The target was the PpiC domain of the chaperone SurA from Cupriavidus metallidurans.

Target sequence: PTEFNVAQILVRVPEDASDAQKAQLKTKAEGLLKQVQGGADFAELAKANSEAPEASQGGSLGFREIGRLPAVFANAVVDLQPGAVVPEVLESANGFHVVKLVS

Starting antibody Fv, numbered sequentially along each chain: VH: QVQLQQSGAELVRPGTSVKVSCKASGYTFTNYYIEWIKQRPGQGLEWIGVINPGSGNANYNEKFRVKATLTADKSSSTAYMQLSSLTSDDSAVYFCAREDTDYWGQGTLVTVSA VL: DIVMTQAAPSVPVTPGESVSISCRSSKSIDYNFFGGDLFWFLQRPGQSPQVLIYRASTLRSGVPDRFSGSGSGTAFTLRISRVEAEDVGVYYCMQDDALVLTFGSGTRLEIK

Modelled complex:
Amino acid sequence: PTEFNVAQILVRVPEDASDAQKAQLKTKAEGLLKQVQGGADFAELAKANSEAPEASQGGSLGFREIGRLPAVFANAVVDLQPGAVVPEVLESANGFHVVKLVS
Amino acid sequence: QVQLQQSGAELVRPGTSVKVSCKASGYTFTNYYIEWIKQRPGQGLEWIGVINPGSGNANYNEKFRVKATLTADKSSSTAYMQLSSLTSDDSAVYFCAREDTDYWGQGTLVTVSA
Amino acid sequence: DIVMTQAAPSVPVTPGESVSISCRSSKSIDYNFFGGDLFWFLQRPGQSPQVLIYRASTLRSGVPDRFSGSGSGTAFTLRISRVEAEDVGVYYCMQDDALVLTFGSGTRLEIK
């Protein structure tokens, strides 16, 4: 299938963030990744922590064609198994992302 | 600082091909799609297509599917657009832009002279 | 698929006055984090386009706040209050559905 159900937790980085602020926010995102890797419920962490619009829905983006995902997400999820979390924090213009392939 | 640096102006004859480059710096090249846009003199902006530099996959505006070929070289952080079977209608400035459209290359003028 | 229409090819304005530039899409634009976005660009003569507004109404960092965007669905407006000489150029709307970019035809802002 050409569609992926992806969920995220976004730690937003302001456009004018200093290098120190950016490093601090990356550390926050890495902490969230460690919690998910340790068995924390991804949807509940997203509701509590994500700064993306879909946070209240557990971070779910719904099903999307691979080409409708940001390149960094597309590249990270294409070889993942359903249910797996991308093993590293991903960076975009909006900030740092913890990303899960739901199905 | 993010920068997209395009290759220089090209003066070419009809029926030939040209390859325009777009070298990215200041960010992780494979994290963002690269868009290509055409602008004929005195006219508006026309989307050509997009490439995922990580996978090499490209999608094209149907108008340009035969005309343009998009590629990317991860080792040099450079995206390329080749235009084939050139005609005077292909004379334009060609821009590359990063997927969030905050960053554009400076443009490459292609002039097809009979 | 999507057609972006800017009905006015040019808009004259007196310096210090306000102006609005309209854009319509042939399909409703579905805003989301990864796509379905509406941008406004300014292209000054001889330059690359620059982003003014994204997500229809969010001002890009460094752009003066006399620029504002509004609208939803199929109808969008860029407003420039207290127009200055440096605002001269062509304004484009653009939709981005994460795969395809579609530009409007452009509206030239001319100082009277």

All structures and binding outcomes here were computed rather than measured.

The first variant, heavy-chain N59Q, was classed as affinity-enhancing in the prediction. Asn59 in CDR-H2 had made no consistent contact, whereas glutamine just reached target Arg68, and light-chain Tyr54 also settled against target Glu15. The extra methylene may have helped by extending the amide's reach. This variant became the baseline.

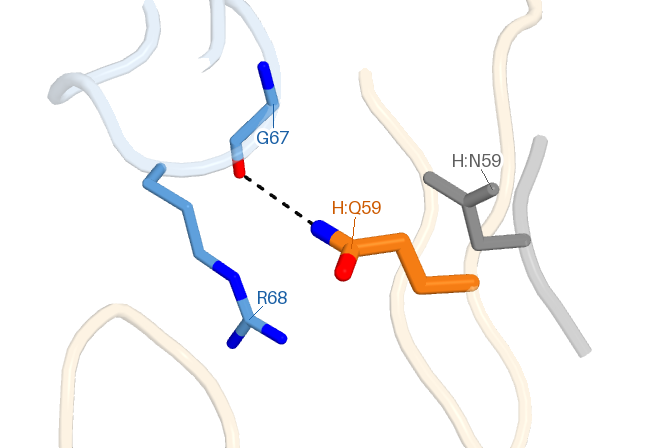
Heavy-chain N59Q near target Gly67 and Arg68, with the old side chain in gray, the new one in orange and target residues in blue. Throughout, dashed lines are the polar contacts of just the one model drawn; only those that persist from model to model count as bonds in the text.

When heavy-chain Y32F/G54Y and light-chain S61I were introduced, the modelled complex was tighter. Without its hydroxyl, heavy-chain Phe32 lost a hydrogen bond to the backbone of target Ala93 and only grazed Ala71. Heavy-chain Tyr54 lay against target Asn75, which glycine had hardly reached, and heavy-chain Glu99 gained a hydrogen bond to the target's Ala71 backbone. Light-chain Ile61 kept its backbone hydrogen bond and packing with target Glu15 and added Asp16. The extra packing probably outweighed the lost bond, though no single substitution could be credited. All three were kept.

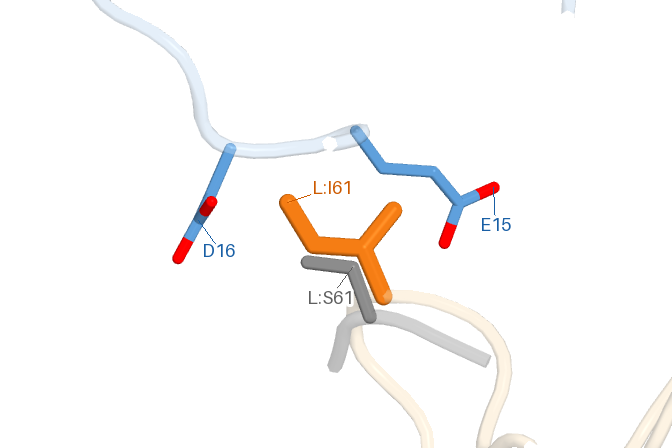
Light-chain S61I beside target Glu15 and Asp16.

The predicted outcome for heavy-chain N52R with light-chain Y54D, compared with the baseline, was a large loss. Heavy-chain Asn52 had hydrogen-bonded to target Asn75, and light-chain Tyr54, a framework residue, had both bonded to and rested on target Glu15. The variant could not be placed reliably on the target. Arginine may have been too bulky, or aspartate may have repelled Glu15. Both were dropped.

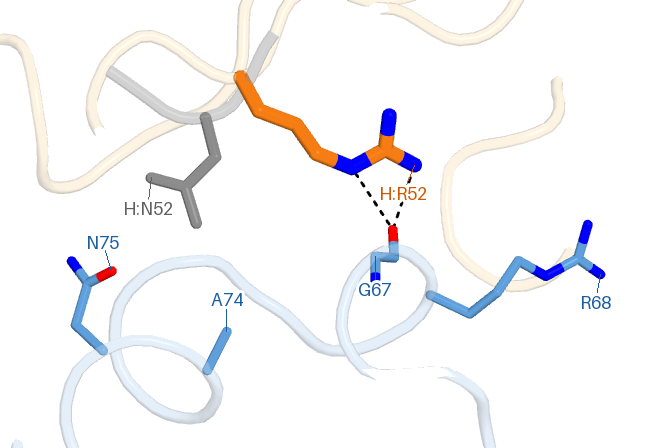
Heavy-chain N52R with target Gly67, Arg68, Ala74 and Asn75.

Following light-chain Y31W, the antibody was expected to bind about as strongly as before. Tyr31 in CDR-L1 had leaned on target Pro53, while the larger indole found no lasting partner. Heavy-chain Gln59 picked up a hydrogen bond to the backbone of target Gly67, perhaps offsetting that loss. The baseline kept tyrosine.

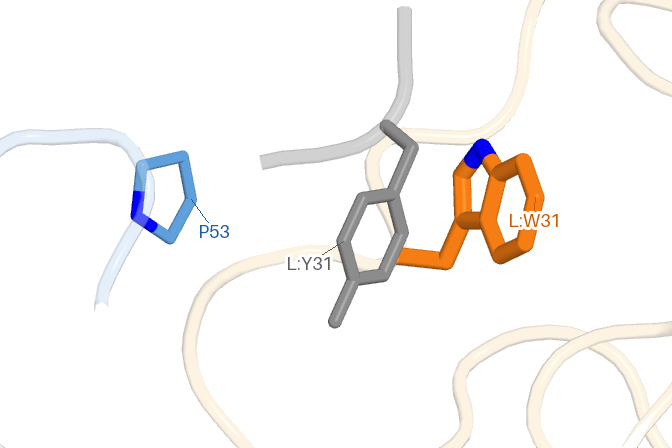
Light-chain Y31W near target Pro53.

Light-chain R55Y/R60Y was predicted to be affinity-reducing. In CDR-L2, Arg55 had sat near the like-charged target Arg12, and Arg60 had formed a salt bridge with target Glu15. Neither tyrosine held a contact, and light-chain Tyr54 and Ile61 lost part of their hold on target Glu15 and Asp16. Loosening this acidic patch apparently cost more than any relief of repulsion returned, and the variant was discarded.

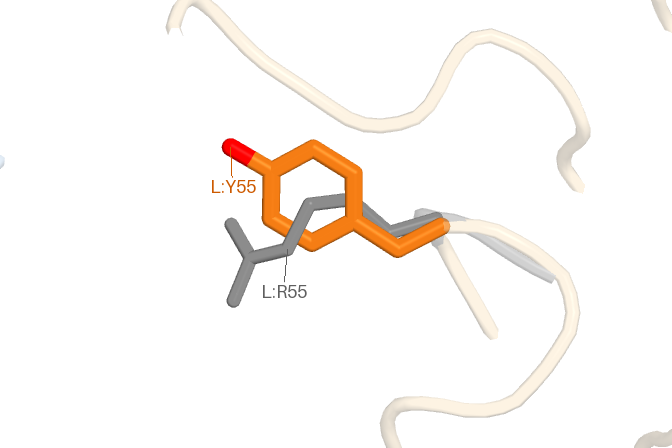
Light-chain R55Y, with the old binder laid onto the new pose and no target residue near enough to draw.

With heavy-chain D100F and light-chain R55E/R60K in place, the computed complex was about as tight as the baseline. Heavy-chain position 100 exchanged a glancing contact with target Ala93 for packing against Pro70. Light-chain Glu55 turned the like-charge pairing with target Arg12 into a salt bridge, and Lys60 preserved the bridge to target Glu15. These contacts looked favorable and did not explain the lack of improvement. None of the substitutions was retained.

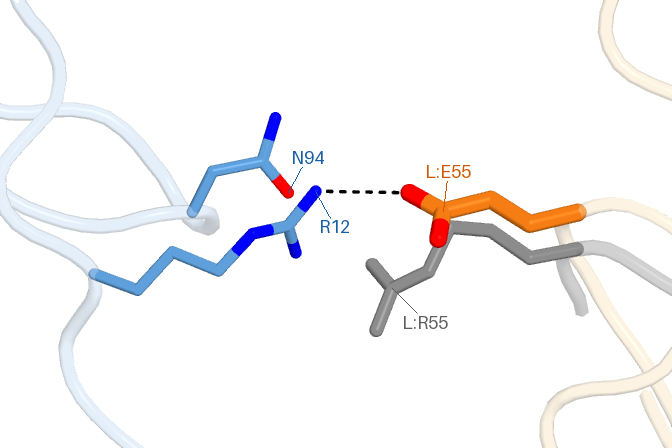
Light-chain R55E with target Arg12 and Asn94.

Against the same baseline, heavy-chain E99I with light-chain I61H gave a large loss in predicted binding. No dependable pose emerged, leaving only the old contacts to interpret. Isoleucine could not replace the side-chain hydrogen bond from heavy-chain Glu99 to the backbone of target Ala71, and histidine may have fitted poorly where light-chain Ile61 had met target Glu15 and Asp16. Either could have been responsible, and neither was kept.

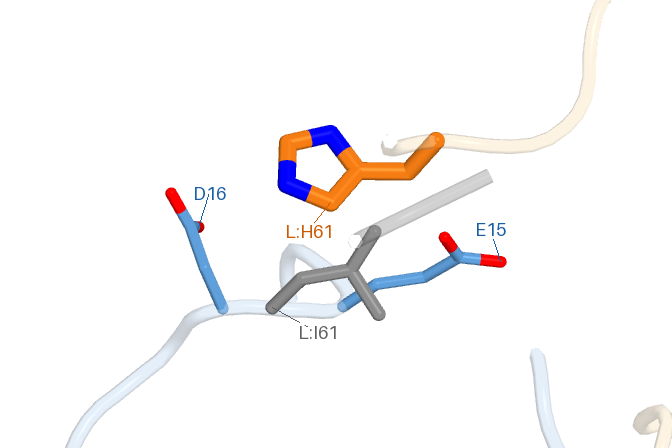
Light-chain I61H with target Glu15 and Asp16.

After heavy-chain D102R and light-chain D30N, the antibody was predicted to bind more strongly. Asp102 in CDR-H3 had lacked a regular partner, but arginine formed a salt bridge with target Glu15. Light-chain position 30 made no stable contact in either form. Heavy-chain Gln59 also bonded to the backbone of target Gly67, and heavy-chain Asp100 closed onto target Ala93. The charge reversal seemed the likelier contributor, although this variant did not isolate it. Both substitutions entered the baseline.

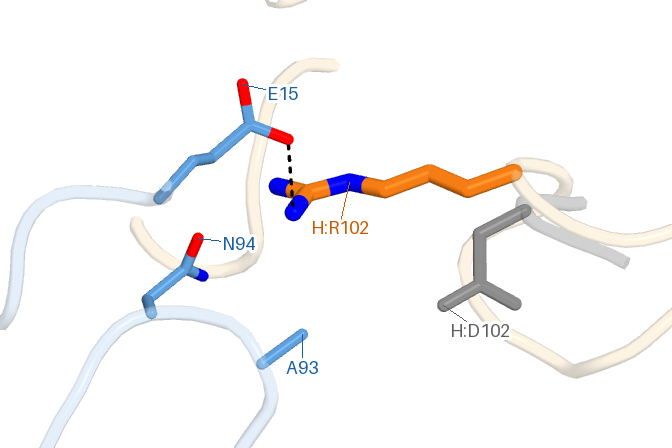
Heavy-chain D102R with target Glu15, Ala93 and Asn94.

Light-chain G36N/A98E came out as affinity-enhancing in the model. Position 36 had no persistent contact before or after. In CDR-L3, Ala98 had simply rested against target Arg68, while Glu98 added a backbone hydrogen bond to it, plus packing and a salt bridge with target Arg64. Heavy-chain Arg102 also gained packing against target Glu15. An acid plausibly suited this arginine-bearing loop, but the gain belonged to the pair, and both were carried forward.

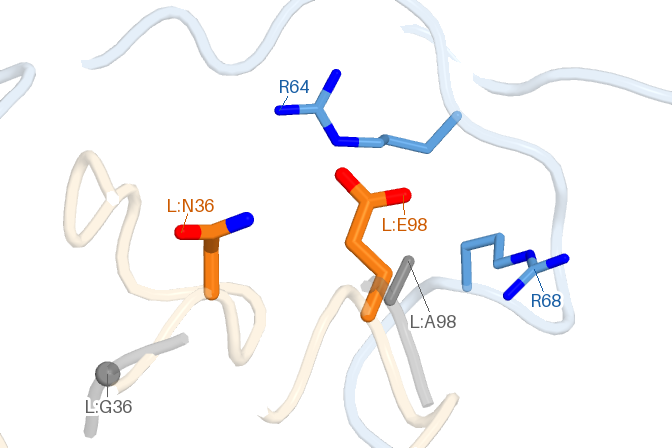
Light-chain G36N/A98E with target Arg64 and Arg68.

When heavy-chain N52Y was introduced alone, the predicted complex was far weaker. The ring lay against target Ala71, and the hydrogen bond to target Asn75 disappeared. Light-chain Glu98 traded its packing and backbone bond with target Arg68 for a salt bridge, and heavy-chain Arg102 lost its packing on target Glu15. Together with the earlier arginine variant, this suggested that position 52 needed a small polar side chain. Asparagine stayed.

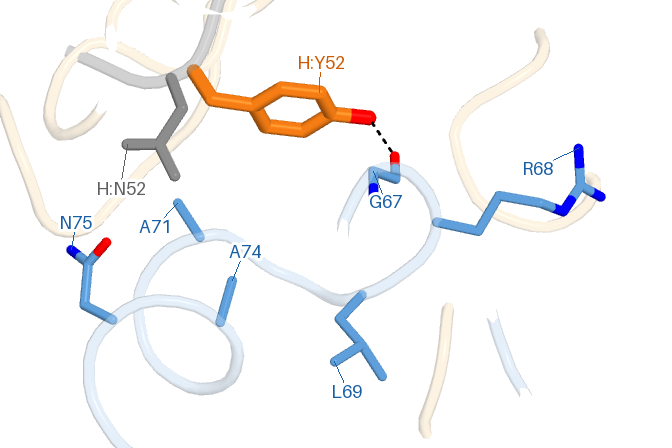
Heavy-chain N52Y with target Gly67, Arg68, Leu69, Ala71, Ala74 and Asn75.

For heavy-chain R102M, the computed result relative to the baseline was a large loss. Arginine had paired with target Glu15 and hydrogen-bonded to Asn94, whereas methionine held on to nothing. Heavy-chain Glu99 and light-chain Glu98 also lost hydrogen bonds, to target Ala71 and Arg68 respectively. Since methionine is also long and flexible, the charged, hydrogen-bonding guanidinium was probably what mattered. Arg102 remained.

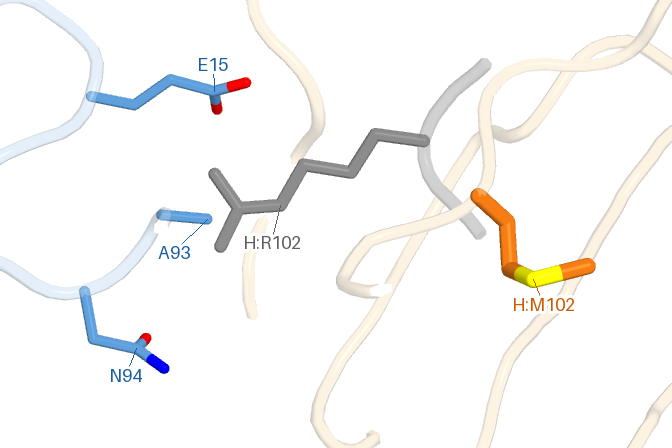
Heavy-chain R102M with target Glu15, Ala93 and Asn94.

Following heavy-chain N31L and light-chain F33I, modelled binding was weaker. Heavy-chain Leu31 touched target Val72 much as asparagine had. Light-chain position 33 left target Asn94 and His97 for Leu61, Pro70 and Phe73, adding a backbone hydrogen bond to Gln8. Its neighbor, light-chain Phe34, lost target Phe73 but gained a backbone bond to target Arg12. This reshuffling did not clearly account for the decline, and the pair was set aside.

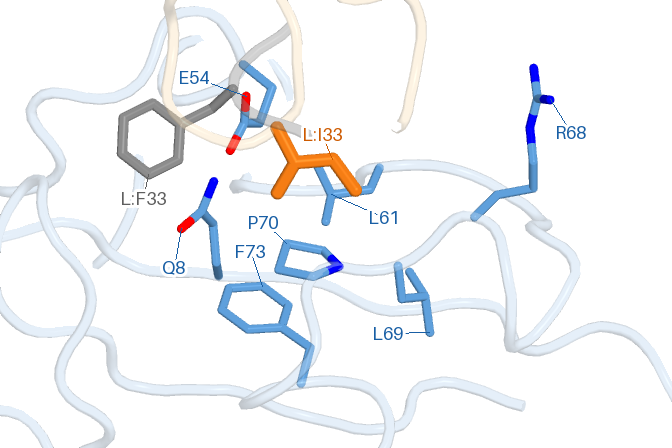
Light-chain F33I among target residues including Gln8, Leu61, Pro70 and Phe73.

Light-chain D97E was classed as affinity-enhancing by the prediction. Asp97 had only brushed target Arg68, while Glu97 made a backbone hydrogen bond to target Arg64. Heavy-chain Glu35 gained a salt bridge with target Arg68, and heavy-chain Tyr33 shifted from target Leu69 to Ile66 and Gly67, though light-chain Phe34 let go of target Phe73. With the charge unchanged, the extra length seemed to have reseated this target loop across both chains. This became the baseline.

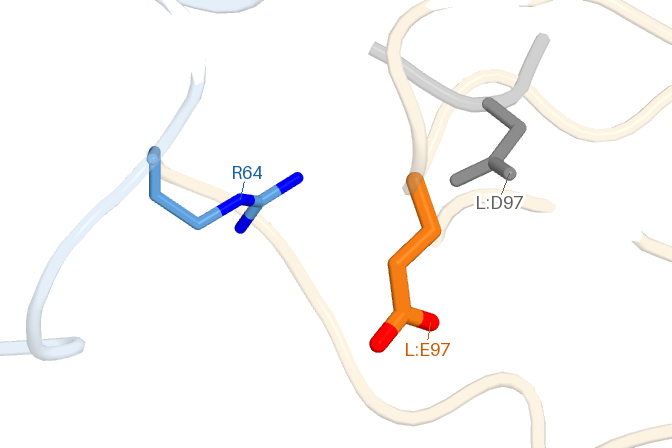
Light-chain D97E beside target Arg64.

Introducing heavy-chain Y54L with light-chain D37Y made no real difference to predicted binding. Leucine covered target Asn75 as tyrosine had, suggesting that an aromatic ring was not essential there. Light-chain position 37 had no settled contact with either side chain. The baseline was unchanged.

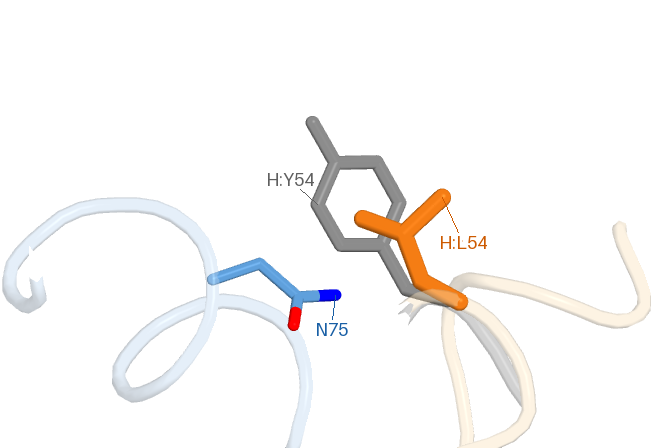
Heavy-chain Y54L beside target Asn75.

Compared with the baseline, heavy-chain D100S with light-chain F34Y/L101F was a predicted loss. Light-chain Tyr34 added hydrogen bonds to target Arg64 and the Leu61 backbone. However, heavy-chain Ser100 scarcely reached target Ala93, and light-chain Phe101 gave up leucine's packing against target Arg68. The salt bridge from heavy-chain Glu35 to that arginine also vanished, and heavy-chain Tyr33 returned to target Leu69. Undoing the arrangement around Arg68 may have outweighed the new bonds. All three were dropped.

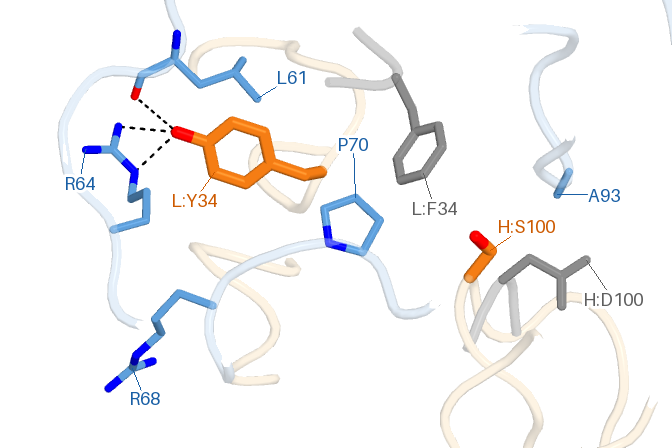
Light-chain F34Y and heavy-chain D100S with target Leu61, Arg64, Arg68, Pro70 and Ala93, the old binder laid onto the new pose.

After light-chain D96G, the antibody was expected to bind much as before. Aspartate had only skimmed target Arg64 and Arg68, and glycine still skimmed Arg68. Being near the arginines without forming a salt bridge apparently counted for little. The substitution was not adopted.

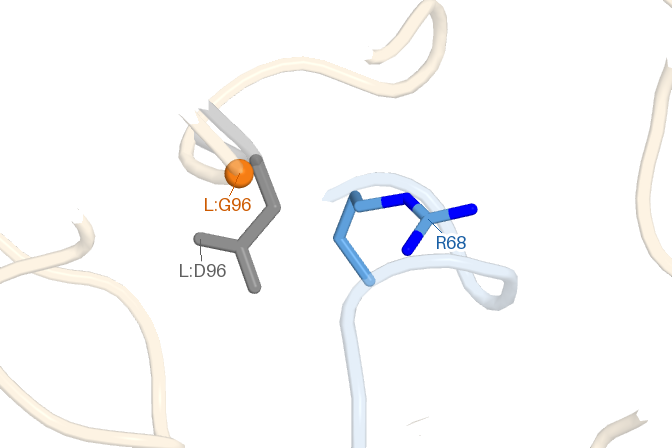
Light-chain D96G near target Arg68.

Light-chain F33N was computed to be affinity-neutral. In this baseline, Phe33 lay against target Val6, Gln8, Leu61, Arg64, Leu69, Pro70 and Phe73, whereas asparagine made only marginal contact with target Pro53, Glu54 and Arg64. Light-chain Phe34 moved onto target Gln8, Leu69 and Phe73, so the neighboring ring probably compensated. Phe33 was retained.

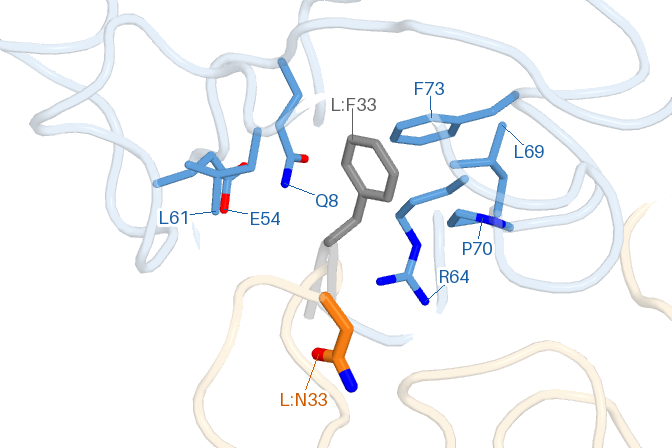
Light-chain F33N with target Gln8, Glu54, Leu61, Arg64, Leu69, Pro70 and Phe73.

The best design overall carried heavy-chain Y32F/G54Y/N59Q/D102R and light-chain D30N/G36N/S61I/D97E/A98E. Its interface was modelled with confidence, and its predicted binding was far better than the starting antibody's.

Final sequence: VH: QVQLQQSGAELVRPGTSVKVSCKASGYTFTNFYIEWIKQRPGQGLEWIGVINPYSGNAQYNEKFRVKATLTADKSSSTAYMQLSSLTSDDSAVYFCAREDTRYWGQGTLVTVSA VL: DIVMTQAAPSVPVTPGESVSISCRSSKSINYNFFGNDLFWFLQRPGQSPQVLIYRASTLRIGVPDRFSGSGSGTAFTLRISRVEAEDVGVYYCMQDEELVLTFGSGTRLEIK

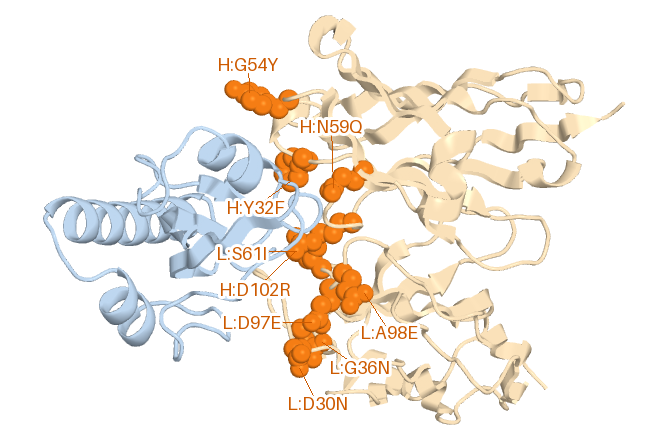
The whole final complex, with the target in pale blue, the binder in pale orange and side chains that differ from the start as orange spheres.

The predictions favored a binder that matched two oppositely charged target loops. Around target Glu15, that meant arginine at heavy-chain 102 and a positive residue at light-chain 60, supported by packing from light-chain Tyr54 and Ile61. Along target Arg64 to Arg68, they favored the longer glutamine at heavy-chain 59 and glutamate at light-chain 97, with heavy-chain Glu35 and light-chain Leu99 and Leu101 holding Arg68. Light-chain Glu98 arrived with a gain, but its contacts did not persist in the final model.

Elsewhere, the preferred designs kept a small amide at heavy-chain 52 and a packing side chain, tyrosine or leucine, at heavy-chain 54, both facing target Asn75. Heavy-chain Tyr33 and Glu99 met target Ala71, and a phenylalanine at light-chain 33 or 34 covered the hydrophobic patch around target Leu69, Pro70 and Phe73. The predictions argued against bulk at heavy-chain 52, removing positive charge near target Glu15, and adding hydrogen bonds at the expense of the contacts around target Arg68.